The target, a fungal NTF2-related export protein: MANSLKEHVDTSSKGADAFVGIYYQLFDTQRPVLNRVYRDTSAILWNGNAFNGIGPFSEFYNKLSSSEHTVNAYDCHPLPTSTAPGTPGSMILNVSGTVKYSNESSARHFSQSFILSPDPTNGSFYVWSDCFRFV

The starting design, an 86-residue minibinder: SIEEGMSEAELLERSMRLVARLEGDIGSQELLEELVRAYGAFLKKRGEEGSRGISTFLEIALDSPDLAFKAKVARMVREDLEEAAQ

Backbone model:
Amino acid sequence: MANSLKEHVDTSSKGADAFVGIYYQLFDTQRPVLNRVYRDTSAILWNGNAFNGIGPFSEFYNKLSSSEHTVNAYDCHPLPTSTAPGTPGSMILNVSGTVKYSNESSARHFSQSFILSPDPTNGSFYVWSDCFRFV
Amino acid sequence: SIEEGMSEAELLERSMRLVARLEGDIGSQELLEELVRAYGAFLKKRGEEGSRGISTFLEIALDSPDLAFKAKVARMVREDLEEAAQ
Repeated sequence: MANSLKEHVDTSSKGADAFVGIYYQLFDTQRPVLNRVYRDTSAILWNGNAFNGIGPFSEFYNKLSSSEHTVNAYDCHPLPTSTAPGTPGSMILNVSGTVKYSNESSARHFSQSFILSPDPTNGSFYVWSDCFRFV
Repeated sequence: SIEEGMSEAELLERSMRLVARLEGDIGSQELLEELVRAYGAFLKKRGEEGSRGISTFLEIALDSPDLAFKAKVARMVREDLEEAAQ
């Protein structure tokens, strides 16, 4: 029992390491393909502004100035079994850091929470839910 | 597909060979497509949830012209496979 739980936490941490290692690089240097981590069913909240699905969200973020994210810390935890969000294998990922926009003189602190879920067709993570806020 | 008939161990070995070849020829779309299939099949047989983040970005790399991005993703795949081989 205890060993199985530790293995699930370790496995989720590896997935979080990979996701965080690339997500912000896509946002900062390859924003046109960032949409591929989201779905039409993704629920996004950006500084209190709700977007239902990747279509409206990508229209919004493509208008943001160039950005440079720096991740300060992140944590992840598998979602409890039998929860409503996502499919089995989903995890919550909490990130904090800073983002510097090219049209601004200083970086802003942010907090971001993702729910990452396996795609039922290929098992790859996608963003089931995304909550971003300047702090 | 050829990957459907392979064992987990065979898919690990095939994926290792493909990623090594890709790192030596990072612009090769054919090698990248082969790796996506082999690594995806490997992960399906292994059931490893921790590699799901890597596979997301490997699939995105198919549509990216950015060789530095492709190289970074290829390196992540190689490191995952090396860990799995331990």

The site combines a helical surface of the target with an adjoining strand. On the helices, hydrophobic A18, F19, I22, L26 and V33 lie among polar K14, Q25 and R36, while the strand supplies P118, G123, S124 and F125. The binder meets this site mainly through helix 3, helix 4 and the loop between them.

All structures and binding outcomes here are computational predictions, not measured results. Each mutant is made from the best design so far, called the parent, and compared with it. Replacements are always in the binder.

What happens with G50Y+K72L, in helices 3 and 4? The mutant is inferior by the score, so the starting design remains the parent. Binder G50 has a backbone hydrogen bond with target G15, while binder K72 lies against target I22 and hydrogen-bonds to target Q25 and the G21 backbone. Leucine cannot make such side-chain bonds, but the mutant has no reliable modelled pose, and neither replacement can be blamed alone.

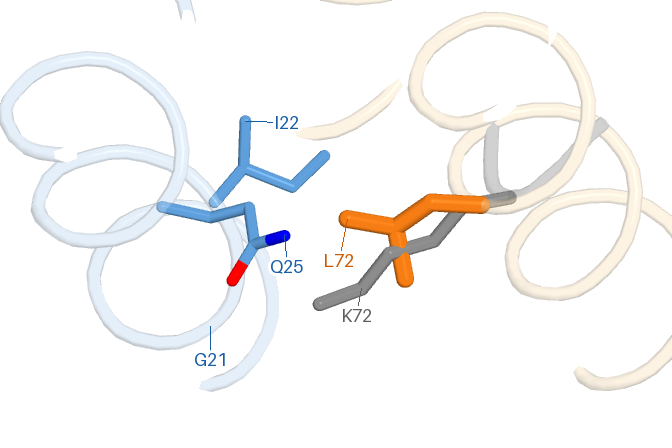
K72L, with the old side chain in gray, the new one in orange, and target G21, I22 and Q25 in blue. In every panel, a dashed line is a polar contact in that particular model; a bond that most other predictions lack is treated as absent in the text.

How does I60V, in helix 3, compare? By the score it is far superior, and it becomes the parent. Isoleucine rests on target V33 and R36; valine keeps both and adds target L26. Elsewhere, binder K44, T56 and D63 gain contact with target N122, V37 and V33, respectively. Valine is one carbon smaller but still branched and hydrophobic, so it may let the helix settle closer.

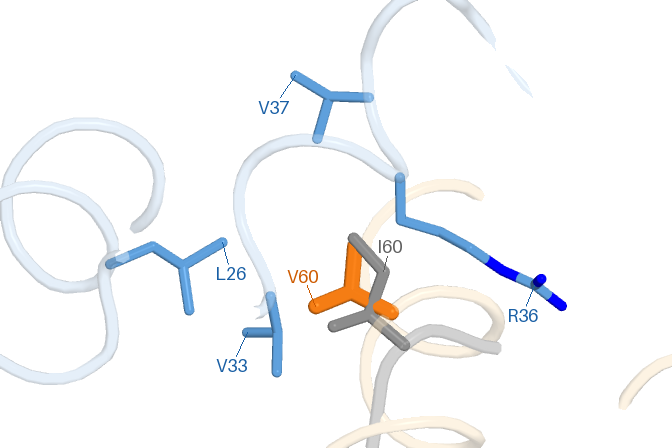
I60V with target L26, V33, R36 and V37.

What does G53A do in the same helix? It gives a superior score and is carried forward. Glycine only grazes target G15, A18 and F125, whereas alanine sits against G15. That target residue has no side chain, so a methyl group plausibly fills the shallow space above it, and alanine also favors a helix more than glycine does. Binder E49 loses its contact with target G89.

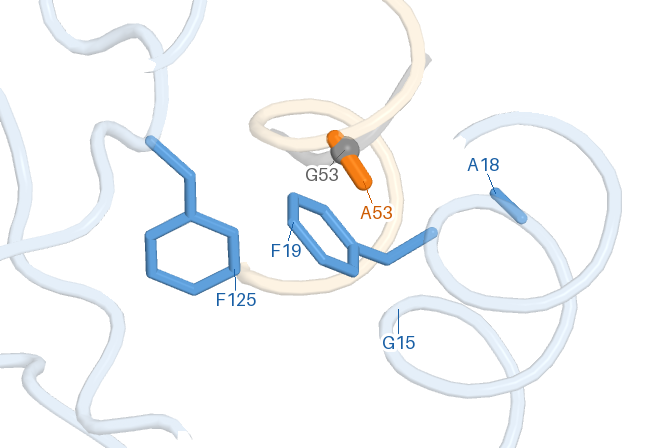
G53A with target G15, A18, F19 and F125.

Where does D63S, at the end of helix 3, rank? By the score it is inferior to the parent, and aspartate stays. Binder D63 forms a salt bridge with target R36 and also touches target V33. Serine still meets R36 and hydrogen-bonds to it, but gives up the charge pairing and the V33 contact, which probably explains the decline. A new contact between binder A53 and target A18 does not make up the difference.

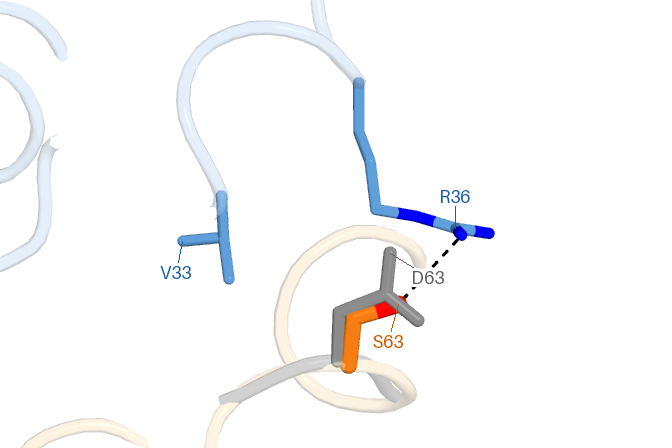
D63S with target V33 and R36.

What follows from R52V, in helix 3? This mutant is far inferior by the score and is set aside. Binder R52 stretches across target P118, S124 and F125, hydrogen-bonds to the backbone of target G123, and pairs its own backbone with that of F125. The valine mutant cannot be placed with confidence. A short, branched side chain may simply cover too little of the strand.

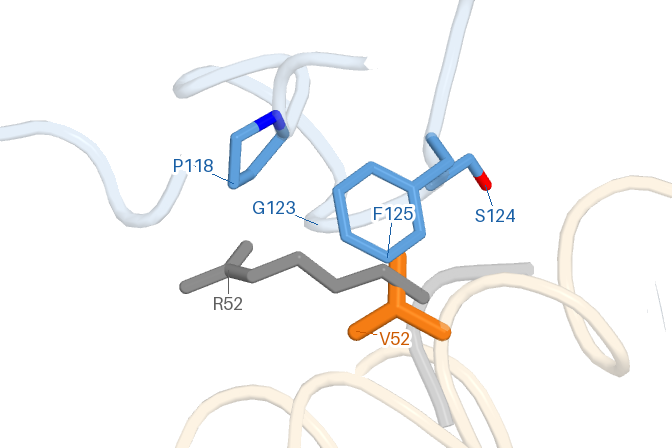
R52V with target P118, G123, S124 and F125.

How does T56W fare, one turn along the helix? Its score is far inferior, so threonine is kept. Binder T56 suits a mixed environment, touching hydrophobic target V37 while hydrogen-bonding to the backbone of target F125. No dependable pose emerges with tryptophan, whose double ring is probably too large for this space and lacks the hydroxyl.

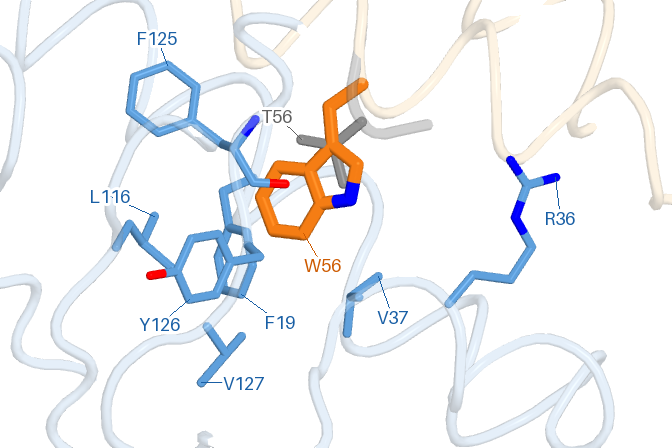
T56W with target F19, R36, V37, L116, F125, Y126 and V127.

What is the effect of A53Q? The result is far inferior by the score, and alanine remains. Alanine touches only target G15, while glutamine also reaches target A18, F19 and F125. However, binder R52 loses its backbone bond with target F125, and binder K44 loses its hold on target T121 and N122. Despite some gains elsewhere, the longer side chain seems to wedge the binder away from the strand.

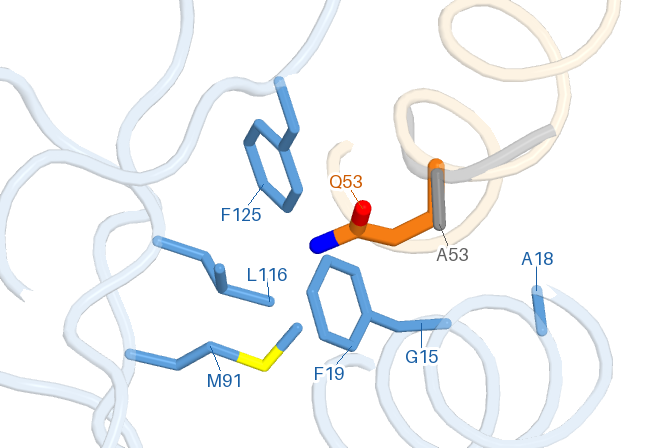
A53Q with target G15, A18, F19, M91, L116 and F125.

How does the design respond to F57R, in the middle of helix 3? By the score it is far inferior, and the parent stands. The ring of binder F57 nests among target F19, I22, Y23, L26 and V37, a strongly hydrophobic pocket. The model finds no convincing arrangement for the mutant, most likely because arginine would bury a charge there without a partner.

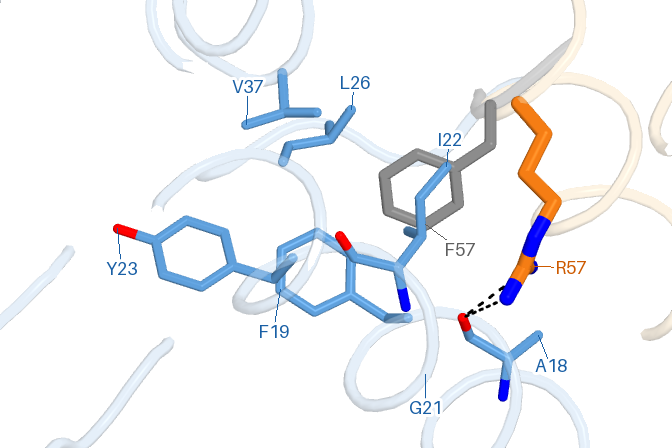
F57R with target A18, F19, G21, I22, Y23, L26 and V37.

What comes of G50K, early in helix 3? The score is about level, and the replacement is not adopted. In this parent, glycine only brushes target K14 and G15. Lysine lies against K14, and binder E49 gains target T11, but binder F57 loses target V37. There appears to be room for a flexible side chain here, with little to gain from one.

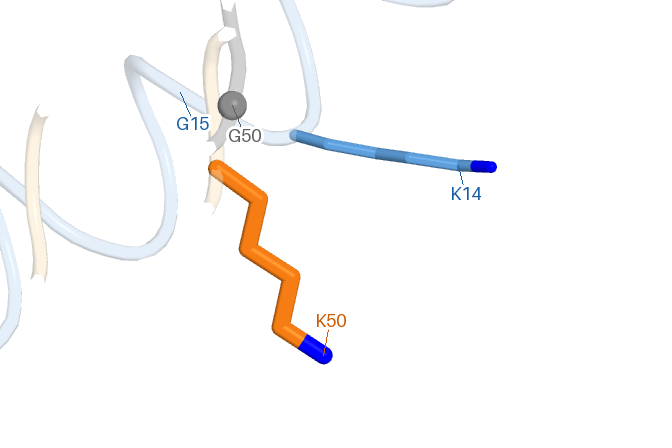
G50K with target K14 and G15.

How does E49A+E59I, both in helix 3, turn out? The pair is superior by the score, and both enter the parent. At binder position 49, alanine keeps glutamate's contact with target F125 and adds target T11. At position 59, glutamate's hydrogen bonds to target N122 and S124 disappear, and isoleucine makes only glancing contact; binder S55 also loses its hydrogen bond to S124. Removing negative charge near the interface may help, but the contacts do not clearly explain the gain, and neither replacement can be credited alone.

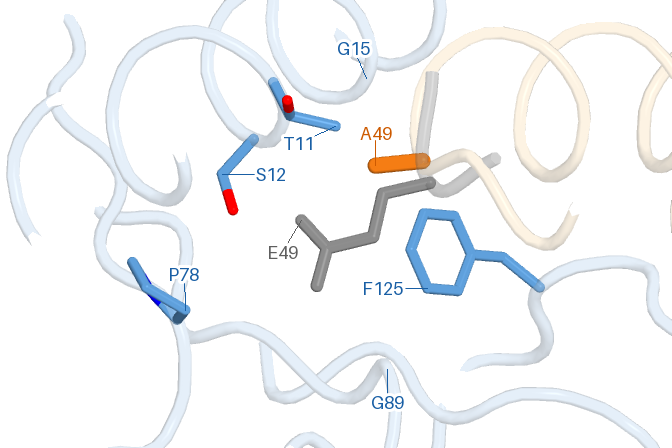
E49A with target T11, S12, G15, P78, G89 and F125.

What does F69Y do in helix 4? Mutant and parent are comparable by the score, so phenylalanine stays. Either ring rests on target I22 and L26, and the only other change is a contact between binder A53 and target F125. The shared aromatic ring seems to do the work, with the hydroxyl merely tolerated.

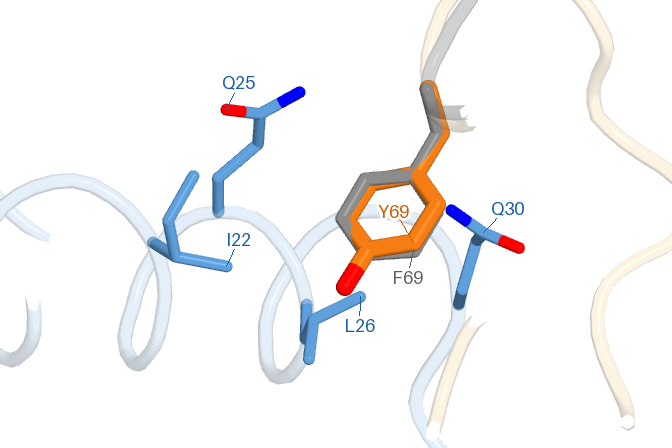
F69Y with target I22, Q25, L26 and Q30.

Where does F57Q stand against the parent? It scores as far inferior and is dropped. Glutamine keeps contact with target I22 and hydrogen-bonds to the backbone of target A18, but abandons target F19, Y23, L26 and V37. Binder M76 also loses target A18 and I22, and binder D66 loses target Q30. A hydrogen bond apparently cannot replace a filled hydrophobic pocket.

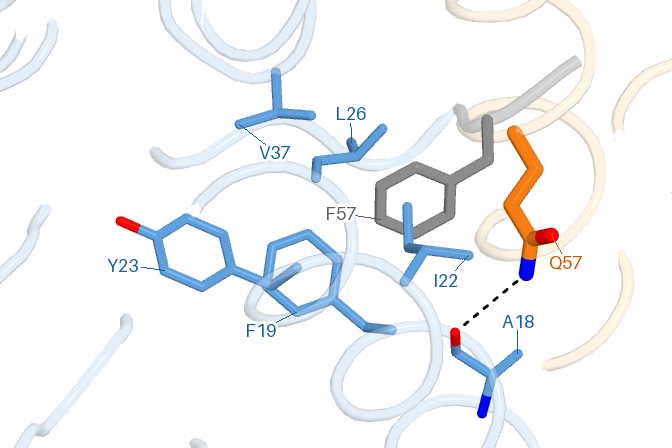
F57Q with target A18, F19, I22, Y23, L26 and V37.

What happens with V60K? The score is far inferior, and valine is retained. In the parent, valine fits against target L26 and V33, whereas the lysine mutant has no trustworthy pose. Lysine is probably too long and too polar for this spot, and nearby target R36 may repel its charge.

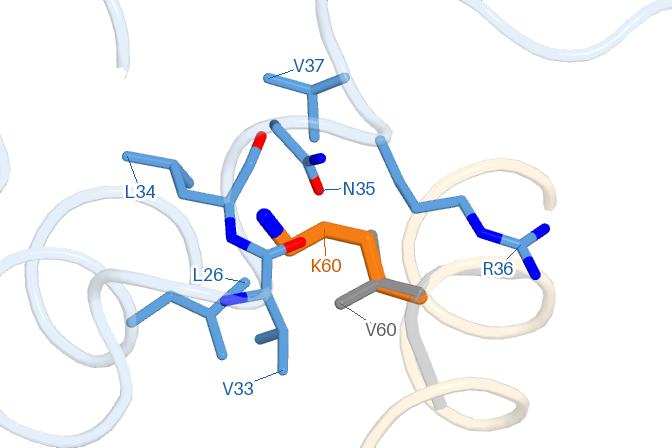
V60K laid onto the parent's pose, with target L26, V33, L34, N35, R36 and V37.

How does R52Y compare? By the score it is about equal, and the parent keeps arginine. Tyrosine lacks arginine's hydrogen bonds but covers target P118, G123, S124 and F125. Neighboring contacts rearrange: binder G40 and S55 gain hydrogen bonds to the backbone of target G123, while binder L43 loses G123 and binder K44 loses its bond to target T121. Taken with R52V, this suggests that reach across the strand matters more than positive charge.

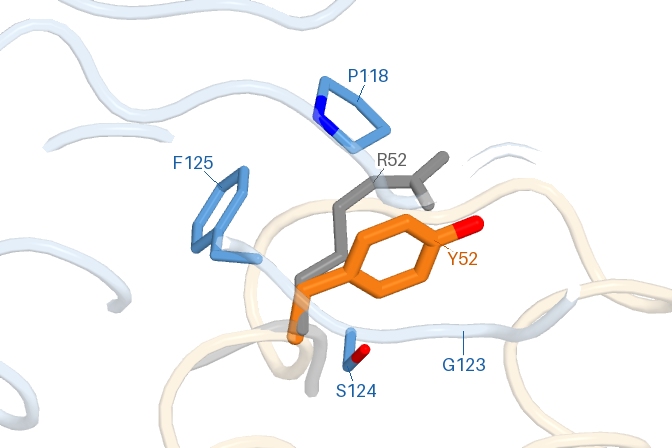
R52Y with target P118, G123, S124 and F125.

What is the result of F57H? It is inferior by the score and goes no further. Histidine holds target F19 and I22 but loses Y23, L26 and V37, and binder D66 loses target Q30. The setback is smaller than with arginine or glutamine, perhaps because a flat ring, even a smaller and more polar one, partly imitates phenylalanine.

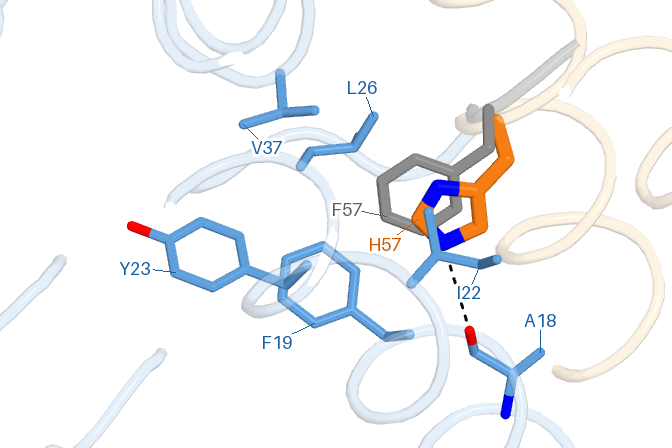
F57H with target A18, F19, I22, Y23, L26 and V37.

How does V60W fare? The score ranks it far inferior, leaving the parent unchanged. Valine's fit against target L26 and V33 gives way to a complex that cannot be modelled confidently. Tryptophan is hydrophobic, so bulk is the likely problem, a reading consistent with valine also outranking the larger isoleucine and lysine.

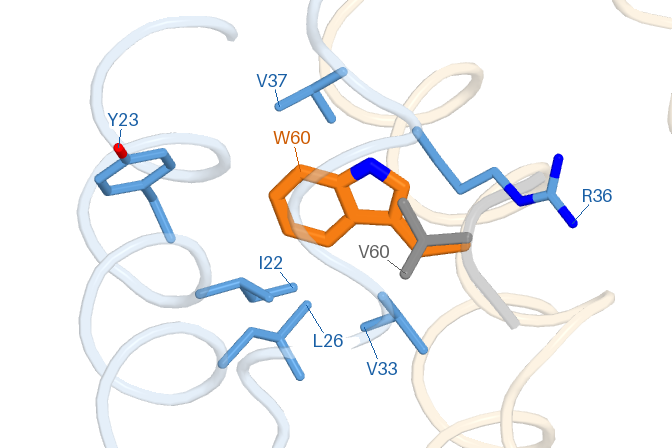
V60W with target I22, Y23, L26, V33, R36 and V37.

What does G50E do? It leaves the score essentially unchanged, and glycine stays. Where glycine skims target T11, K14 and G15, glutamate leans on K14 without forming a salt bridge, and binder F69 gains target Q30. Since lysine fares alike, charge seems to matter little at this position.

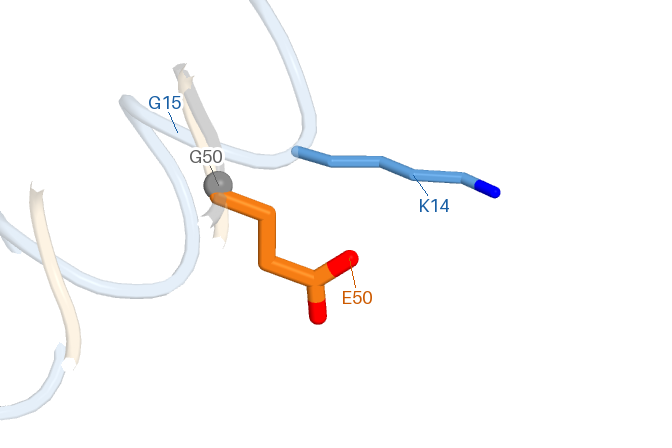
G50E with target K14 and G15.

The best design overall carries E49A+G53A+E59I+I60V. It is far superior to the start by the score, and its interface is predicted with confidence.

Its sequence: SIEEGMSEAELLERSMRLVARLEGDIGSQELLEELVRAYGAFLKKRGEAGSRAISTFLIVALDSPDLAFKAKVARMVREDLEEAAQ

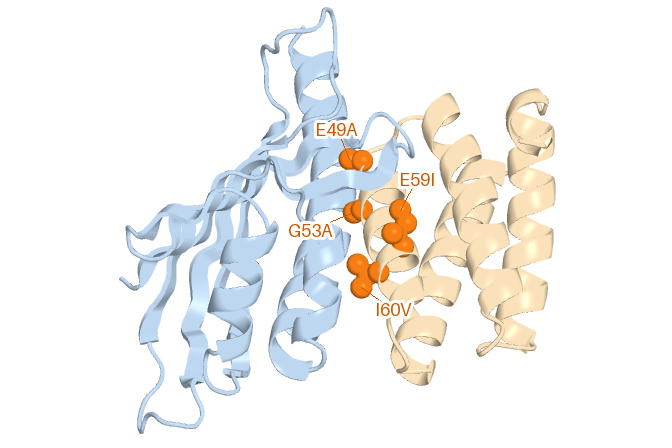
The whole final complex, with the target in pale blue, the binder in pale orange, and the side chains that differ from the start as orange spheres.

The predictions favor a binder whose helix 3 fits closely between the target's helices and strand. Binder position 57 wants phenylalanine in the pocket of target F19, I22, Y23, L26 and V37. Around it, compact side chains do best: valine at 60 against target L26 and V33, alanine at 53 over target G15, and threonine at 56 between target V37 and the F125 backbone. Position 52 needs a long or broad side chain, arginine or tyrosine, across the strand, and position 63 prefers aspartate paired with target R36.

Toward the edges, the predictions favor alanine at binder position 49 together with isoleucine at 59. They accept glycine, lysine or glutamate at 50, and phenylalanine or tyrosine at 69. Binder M76 on target A18 and I22, and binder E83 paired with target K14, belong to the modelled interface but are untested. For predicted binding, avoid polar or charged residues at 57, large ones at 53, 56 and 60, shortening 52 to valine, losing the salt bridge at 63, and the combination G50Y+K72L.